# A helical minibinder against a WXG100 protein from Plantactinospora

The target was a Plantactinospora protein of the WXG100 family, a group of helical proteins associated with type VII secretion. Its binding site lay mainly along helices, where nonpolar side chains mixed with serines, threonines and charged residues.

Target sequence: MNTGQVTAIIQAGFLLLAEATKDVTGSPGELRTRANECSRCAEETTSTANSIRETIARLGQTWNGQAYDRCNQSSTDLTQQLLNILRRDLEQESQRLNSAATALTQAKSAVDQQKQNFTSQANSIIQTMMQEIARARALPSPADRIMMMLAILKAVQAALSAKQSAQSASDTTKNQLSGVLSTLFSSTGAANQLVATR

The binder was an 84-residue miniprotein with two helices, a connecting loop and a short tail.

Starting binder sequence: DDERERLRRQAEEEIRKMKDGLSRAQEALEKLLEEAKKEDPDGGPSDDPPEEFKQLLNRLERLLKRVLSLKEEDRGEFIGDNDF

Backbone model:
């Protein structure tokens, strides 16, 4: 058992957390930008539907007959689809994108914190081991070799424990990202309602 | 992995349905414009209402095209291409 084993275990922990970092490479800013575009489209949908209703109402003050009645009915049907289906879908899409952006931001922050924690643990493990080895060198043979072996064994045990924590953090990150993906692909049912209307 | 692929296929189906629905909404708008232009024994509005109404339909057409563009983008690309 040697100090190279401690370094190898620590390097394996860094690789686990580097993989977790790569998994959270998306952009919360792009998700929020898309959410804002959906929200603006929802606002435009409302404004357009209201303008159509107002125009048809003005026409009805001076226009009547079968042509007007068909136009009024068609515009009523259209504005109901815009307000009750399209607007709602766009607002729900905006909410899903913002929720995904928040969750991705939280995952990025959690991975960063776990990387800092592991780095601090790794530095402490190496520093303690090297201090104990230095103290052991001052002892007469064979106590010097025995105490050096104990320092390395203790460091191996600490490094394995830290690596297990890094593994758990990596697994948690993958679960969080699976949840974000599920949120982004959630069905609202709005598409089926639009397809079903005449 | 299998769950991720299923979710992707489901999302693609929802996008296709939305595209079809928006196309039908756009067709309904065009029918509305054609009805406004048709001769009718009961008469129709003066010159001002047809132009104002045409401008509203053009705004709605642009809105629907923009919504379609927003729905066609692969949302999975914003999170990265890693397996979950």
């Amino acid at each position: 058992m040697n100090t190279g084993q401690v370094t190898a275990i620590i390097q394996a922990g860094f690789l686990l957390l580097a993989e977790a970092t790569k998994d959270v490479t998306g952009s919360p800013g792009e998700l929020r930008t898309r959410a804002n575009e959906c929200s603006r489209c929802a606002e435009e949908t409302t404004s357009t539907a209201n303008s159509i209703r107002e125009t048809i109402a003005r026409l009805g003050q001076t226009w009547n007959g079968q042509a007007y009645d068909r136009c009024n009915q068609s515009s009523t049907d259209l504005t109901q689809q815009l307000l009750n289906i399209l607007r709602r879908d766009l607002e729900q899409e905006s909410q899903r994108l913002n929720s995904a952006a928040t969750a991705l931001t939280q995952a990025k922050s959690a991975v960063d914190q776990q990387k800092q924690n592991f780095t601090s643990q790794a530095n402490s493990i190496i520093q303690t081991m090297m201090q104990e080895i230095a103290r052991a060198r001052a002892l007469p043979s064979p106590a010097d070799r025995i105490m050096m072996m104990l320092a390395i064994l203790k460091a191996v045990q600490a490094a394995l424990s830290a690596k297990q924590s890094a593994q758990s953090a990596s697994d948690t990150t993958k679960n969080q990202l699976s949840g974000v993906l599920s949120t982004l692909f959630s069905s609202t049912g709005a598409a089926n309602q639009l397809v079903a209307t005449r | 992995d299998d769950e991720r692929e299923r979710l992707r296929r489901q999302a693609e189906e929802e996008i296709r349905k939305m595209k079809d629905g928006l196309s039908r909404a756009q067709e309904a708008l065009e029918k509305l414009l054609e009805e406004a232009k048709k001769e009718d024994p009961d008469g129709g509005p003066s010159d001002d209402p047809p132009e104002e109404f045409k401008q509203l339909l053009n705004r709605l057409e642009r809105l629907l095209k923009r919504v379609l563009s927003l729905k066609e983008e692969d949302r999975g690309e914003f999170i990265g291409d890693n397996d979950f």

Nothing was measured in the laboratory: every structure and every effect on binding was a model's prediction. A script chose the substitutions, all in the binder, and each variant was compared with its parent, the best design up to that point.

## The first helix and the connecting loop

In L32I+E39Y, one substitution fell in the first helix and one in the loop. Binder Leu32 had rested against target Cys71, Ser74 and Ser75, while Glu39 had no lasting partner. The variant looked like a better binder than the parent in the prediction. Ile32 met target Ser74 and Leu78, and Tyr39 lay against target Trp63. Either new nonpolar contact could have helped, and both substitutions were carried forward.

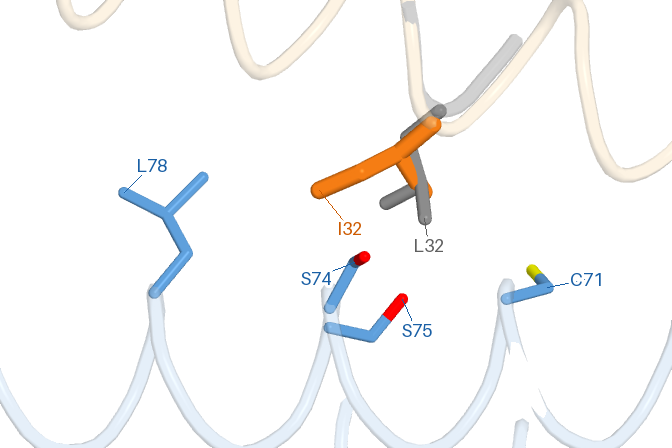
L32I is shown with the old side chain in gray, the new one in orange, and target Cys71, Ser74, Ser75 and Leu78 in blue. Only one of the repeated predictions is pictured each time, with dashes for its possible hydrogen bonds; the text counts only contacts that most of the models share.

E14Q replaced binder Glu14, which had touched and hydrogen-bonded to target Ser187. The predicted effect on binding was favorable. Gln14 kept both interactions, and hydrogen bonds appeared from binder Glu3 to target Ser178 and from binder Arg24 to the backbone of target Leu194. A neutral amide may have supplied the same bond at a lower cost in shedding water. The substitution was retained.

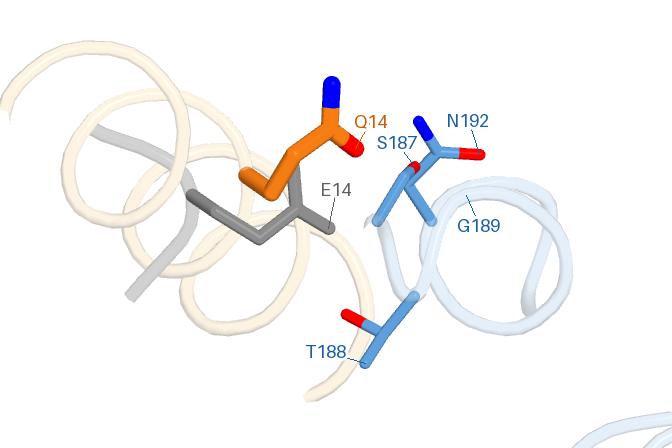
E14Q is shown beside target Ser187, Thr188, Gly189 and Asn192.

Y39W+L63A enlarged one side chain and shortened another. In the parent, binder Tyr39 touched target Leu59 and Trp63 and hydrogen-bonded to Thr62, while binder Leu63, in the second helix, covered target Cys41, Glu44 and Thr45. The pair was predicted to weaken binding greatly. The variant could not be placed reliably on the target, so no contacts explained the result. Loss of the tyrosine hydroxyl or of the leucine's packing was a plausible cause, and the parent was kept.

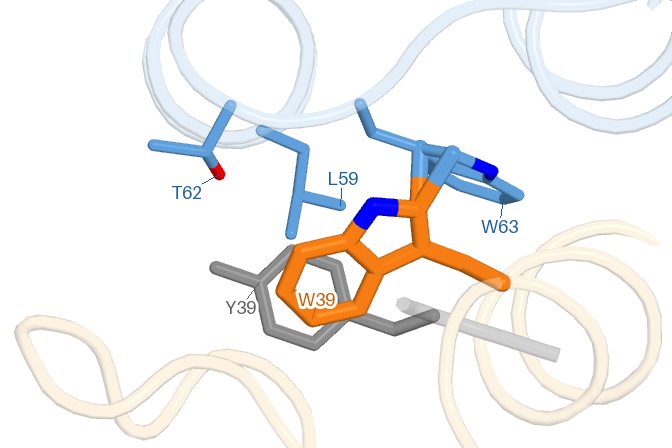
Y39W is shown with target Leu59, Thr62 and Trp63.

A28G removed the methyl group of binder Ala28, which had sat against target Leu78. What it produced in the model was weaker binding. Gly28 made no steady contact, and binder Lys17 and Arg24 lost their hold on target Asn192. Glycine probably cost both a small nonpolar contact and some helix stability, so alanine stayed.

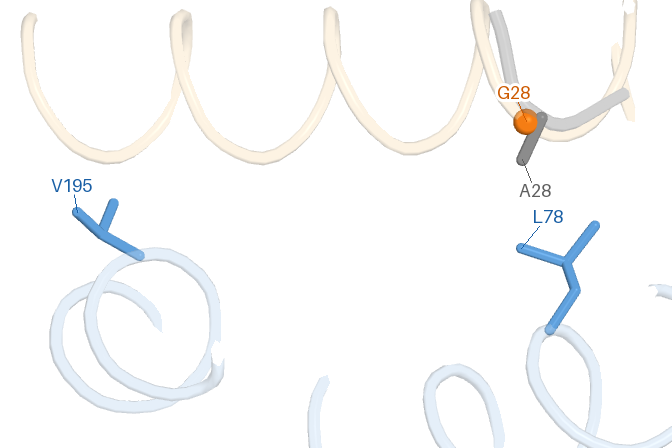
A28G is shown near target Leu78 and Val195.

## Nonpolar and charged contacts along both helices

L70W put a large aromatic ring where binder Leu70 had lain against target Glu37 and Cys38. In the prediction, this variant looked like a far worse binder than the parent, and it was set aside. Trp70 kept both neighbors and also reached target Arg34 and Cys41. The wider contact did not explain the decline, though the rigid indole may have fitted this surface poorly.

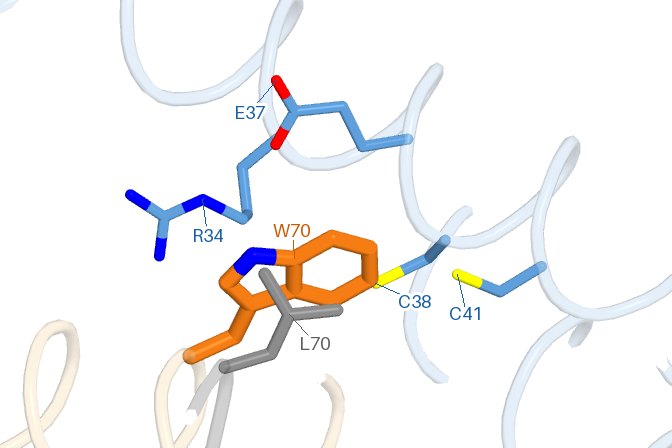
L70W is shown against target Arg34, Glu37, Cys38 and Cys41.

D42Q+K71T+F78D redistributed charge. Binder Asp42 had no regular contact, Lys71 formed salt bridges with target Asp89 and Glu93, and binder Phe78 leaned on target Leu31. The computed effect on binding was strongly detrimental. The binder shifted, with Gln42 grazing target Thr62 and binder Thr71 left without a partner. Asp78 still touched target Leu31 and paired with Arg34, but it also approached the negative charge of target Glu30. Losing the lysine's bridges and the aromatic ring probably outweighed the new ion pair, and the parent remained.

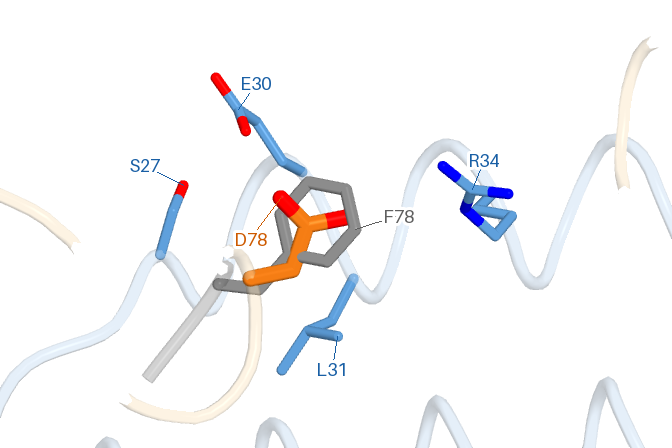
F78D is shown among target Ser27, Glu30, Leu31 and Arg34.

K17D+I32N+R66A involved both helices. Binder Lys17 had touched target Asn192, binder Ile32 had met target Ser74 and Leu78, and binder Arg66 had lain across target Cys41 while bridging to Glu44. The combination sharply weakened predicted binding and was dropped. Asp17 only brushed target Ala191, and binder Ala66 lost contact. Asn32 hydrogen-bonded to target Ser74 but gave up Leu78. That polar bond was apparently poor compensation for the lost packing and salt bridge.

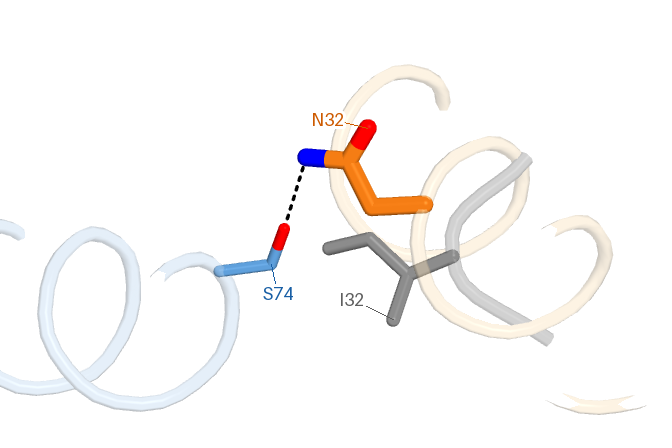
I32N is shown beside target Ser74, with the old binder laid onto the new pose.

L7A+Y39W+F78Y altered widely separated contacts: binder Leu7 with target Ser182 and Phe185, binder Tyr39 with target Leu59, Thr62 and Trp63, and binder Phe78 with target Leu31. What it produced was much weaker modelled binding, and it was not adopted. No dependable bound arrangement emerged, so new contacts could not be read. The same had happened with Y39W+L63A, which cast suspicion on the shared tryptophan without isolating it.

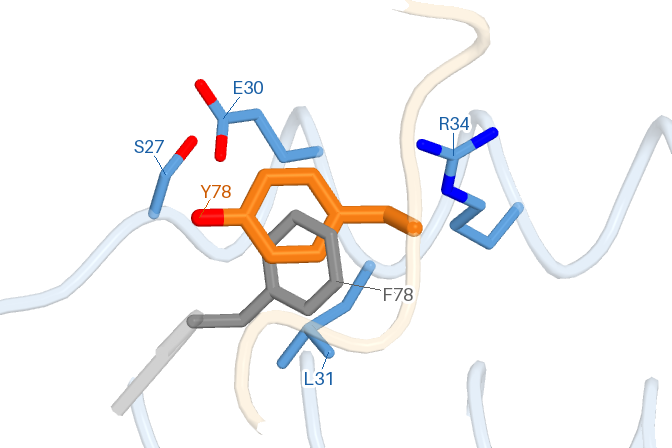
F78Y is shown near target Ser27, Glu30, Leu31 and Arg34, with the variant laid onto the parent's pose.

A28M+D40G+R59T replaced binder Ala28, which touched target Leu78, binder Asp40, which skimmed target Trp63, and binder Arg59, which hydrogen-bonded to target Thr48. The variant looked like a far worse binder in the model, and the parent stood. Met28 still met target Leu78, and binder Gly40 remained marginal, while Thr59 scarcely reached target Thr48. Contacts with target Ala67 and Cys71 were lost elsewhere. Crowding by methionine, a looser loop or the short threonine could each have contributed.

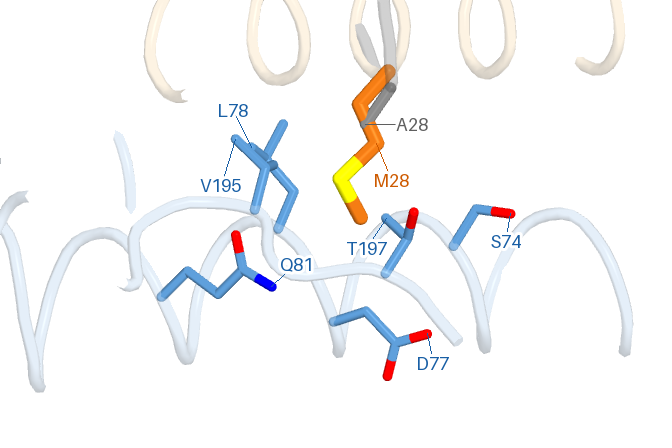
A28M is shown with target residues including Ser74, Asp77, Leu78 and Gln81.

## The second helix and the tail

P45G+R59I+D74N also replaced binder Arg59, the hydrogen-bond partner of target Thr48, together with binder Pro45 and Asp74, neither of which had a steady contact. The predicted effect on binding was favorable. Gly45 stayed clear of the target, binder Ile59 settled against target Thr48, and binder Asn74 touched target Arg34 and hydrogen-bonded to Glu93. Asparagine can donate a hydrogen bond to a carboxylate that aspartate would repel, and isoleucine may have suited the threonine's methyl group. Their contributions could not be separated, and all three substitutions passed into the new parent.

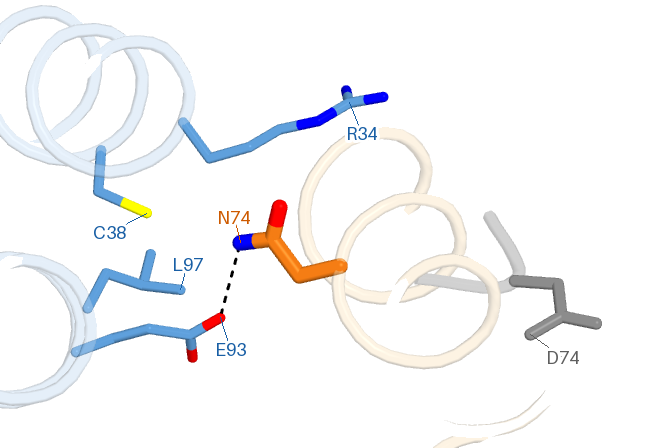
D74N is shown with target Arg34, Cys38, Glu93 and Leu97, with the old binder laid onto the new pose.

I79L+F84Y made two conservative exchanges. Binder Ile79 had rested on target Phe185. The binder's terminal Phe84 had touched target Leu104 and Leu181 and made backbone hydrogen bonds with Thr25 and Gly26. The pair had essentially no effect on predicted binding and was not carried forward. Leu79 preserved the contact with target Phe185, whereas binder Tyr84 had no stable partner. This suggested that the tip of the tail contributed less than its contacts implied.

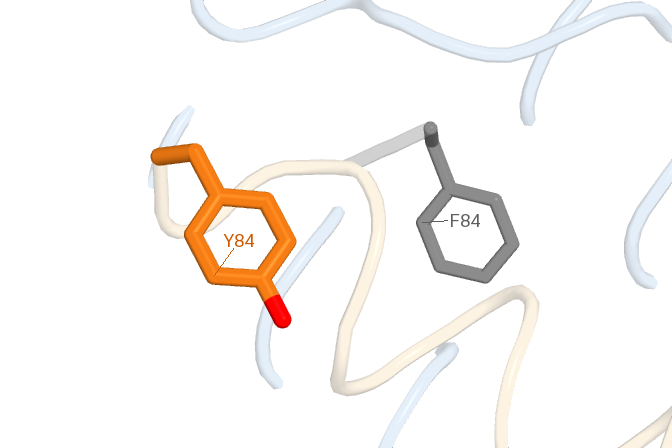
F84Y is shown with the old binder laid onto the new pose and no target residue close enough to be drawn.

## The central faces of the helices

G21E+L22F+A36I added bulk along the first helix. Binder Gly21 and Leu22 had been in faint contact with target Ala191 and Leu194, the glycine also with Asn192, while binder Ala36 sat on target Trp63. What the variant produced was far weaker computed binding, and it was discarded. Glu21 met target Gln81 and Ile85, binder Phe22 found no partner, and binder Ile36 moved to target Cys71. Contacts with target Phe185, Ala191 and Asn192 were lost elsewhere, as if the larger side chains had changed how the helix was seated.

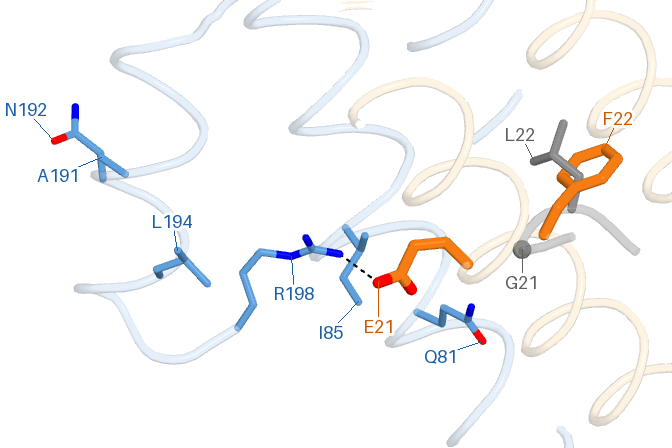
G21E and L22F are shown with target residues including Gln81, Ile85, Ala191, Asn192 and Leu194.

K17M+L63Y+E73N changed binder Lys17, next to target Asn192, and binder Leu63, which spanned target Glu44, Thr45 and Thr48. Binder Glu73 had bridged to target Arg34 while lying near the like charge of Glu37. The variant looked like a worse binder in the prediction, so the parent was kept. Met17 retained the lysine's contact, and Asn73 traded the salt bridge for a backbone hydrogen bond. Tyr63 hydrogen-bonded to target Thr45 and the Cys41 backbone, but neither it nor binder Ile59 and Leu60 still touched target Thr48. The ring may have disturbed the neighboring packing.

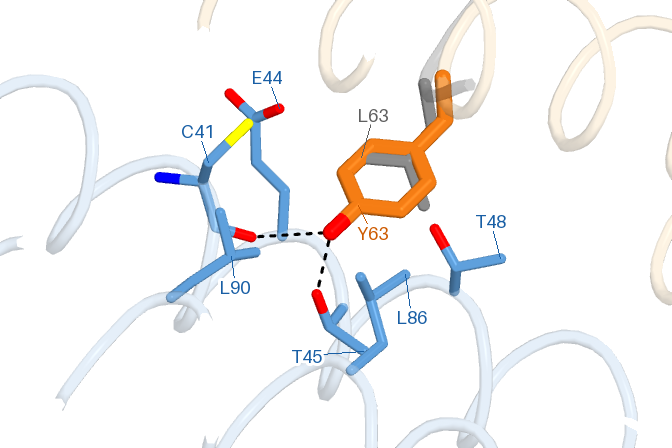
L63Y is shown among target Cys41, Glu44, Thr45, Thr48, Leu86 and Leu90.

L56S+L70R put polar residues in place of two leucines. Binder Leu56 had covered target Ser51, Ile52 and Thr55, and binder Leu70 had covered target Glu37 and Cys38. The pair weakened modelled binding and was rejected. Ser56 hydrogen-bonded to target Ser51, while binder Arg70 formed a salt bridge with target Glu37 but came near the positive charge of Arg40. The polar gains probably failed to repay the lost nonpolar burial.

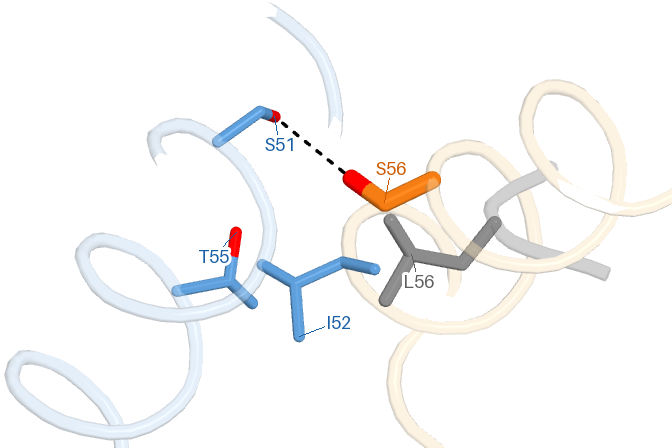
L56S is shown beside target Ser51, Ile52 and Thr55.

R24P+L29A+E52S involved several kinds of contact. Binder Arg24 had hydrogen-bonded to the backbone of target Asn192 and Leu194, and binder Leu29 had touched target Ile52 and Leu78. Binder Glu52 had hydrogen-bonded to target Thr55 and bridged to Arg58. The combination was predicted to weaken binding severely and was not retained. None of the new residues held a steady contact, and proline may also have distorted the first helix.

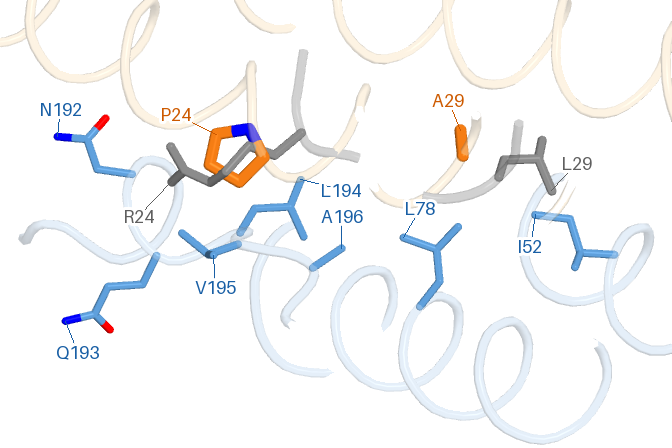
R24P and L29A are shown with target Ile52, Leu78 and the stretch from Asn192 to Ala196.

## The whole interface

The best design carried E14Q+L32I+E39Y+P45G+R59I+D74N. It was predicted to bind far better than the starting design, and its interface was modelled with confidence.

Final binder sequence: DDERERLRRQAEEQIRKMKDGLSRAQEALEKILEEAKKYDPDGGGSDDPPEEFKQLLNILERLLKRVLSLKEENRGEFIGDNDF

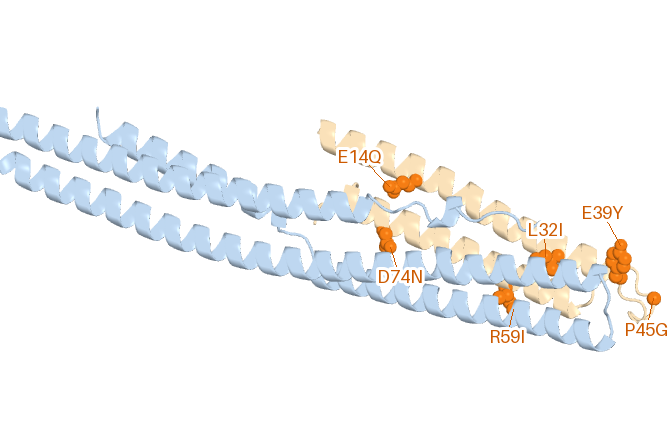
The final complex is shown with the target in pale blue, the binder in pale orange and the side chains that differ from the start as orange spheres.

The predictions favored a largely aliphatic face on each binder helix. On the first, Ala28, Leu29 and Ile32 gathered around target Leu78. On the second, Leu56, Ile59, Leu60, Leu63 and Leu70 followed the target helix from Thr55 to Glu37. Aromatic residues sat at either end, with binder Tyr39 against target Trp63 and binder Phe78 among target Leu31, Leu97, Leu184 and Phe185.

Around this core, the favored design had neutral amides at binder positions 14 and 74, an arginine at 24 to reach the target backbone, and complementary charges: binder Glu52 opposite target Arg58, and binder Lys71 opposite target Asp89 and Glu93. Only E14Q was shown to improve predicted binding by itself, and the tip of the tail appeared tolerant.

The predictions argued directly against glycine at binder position 28 and tryptophan at 70. Less certainly, since the substitutions came in groups, they disfavored tryptophan at 39, proline or added bulk in the middle of the first helix, and polar replacements for the nonpolar contact residues, even where these made new hydrogen bonds or salt bridges.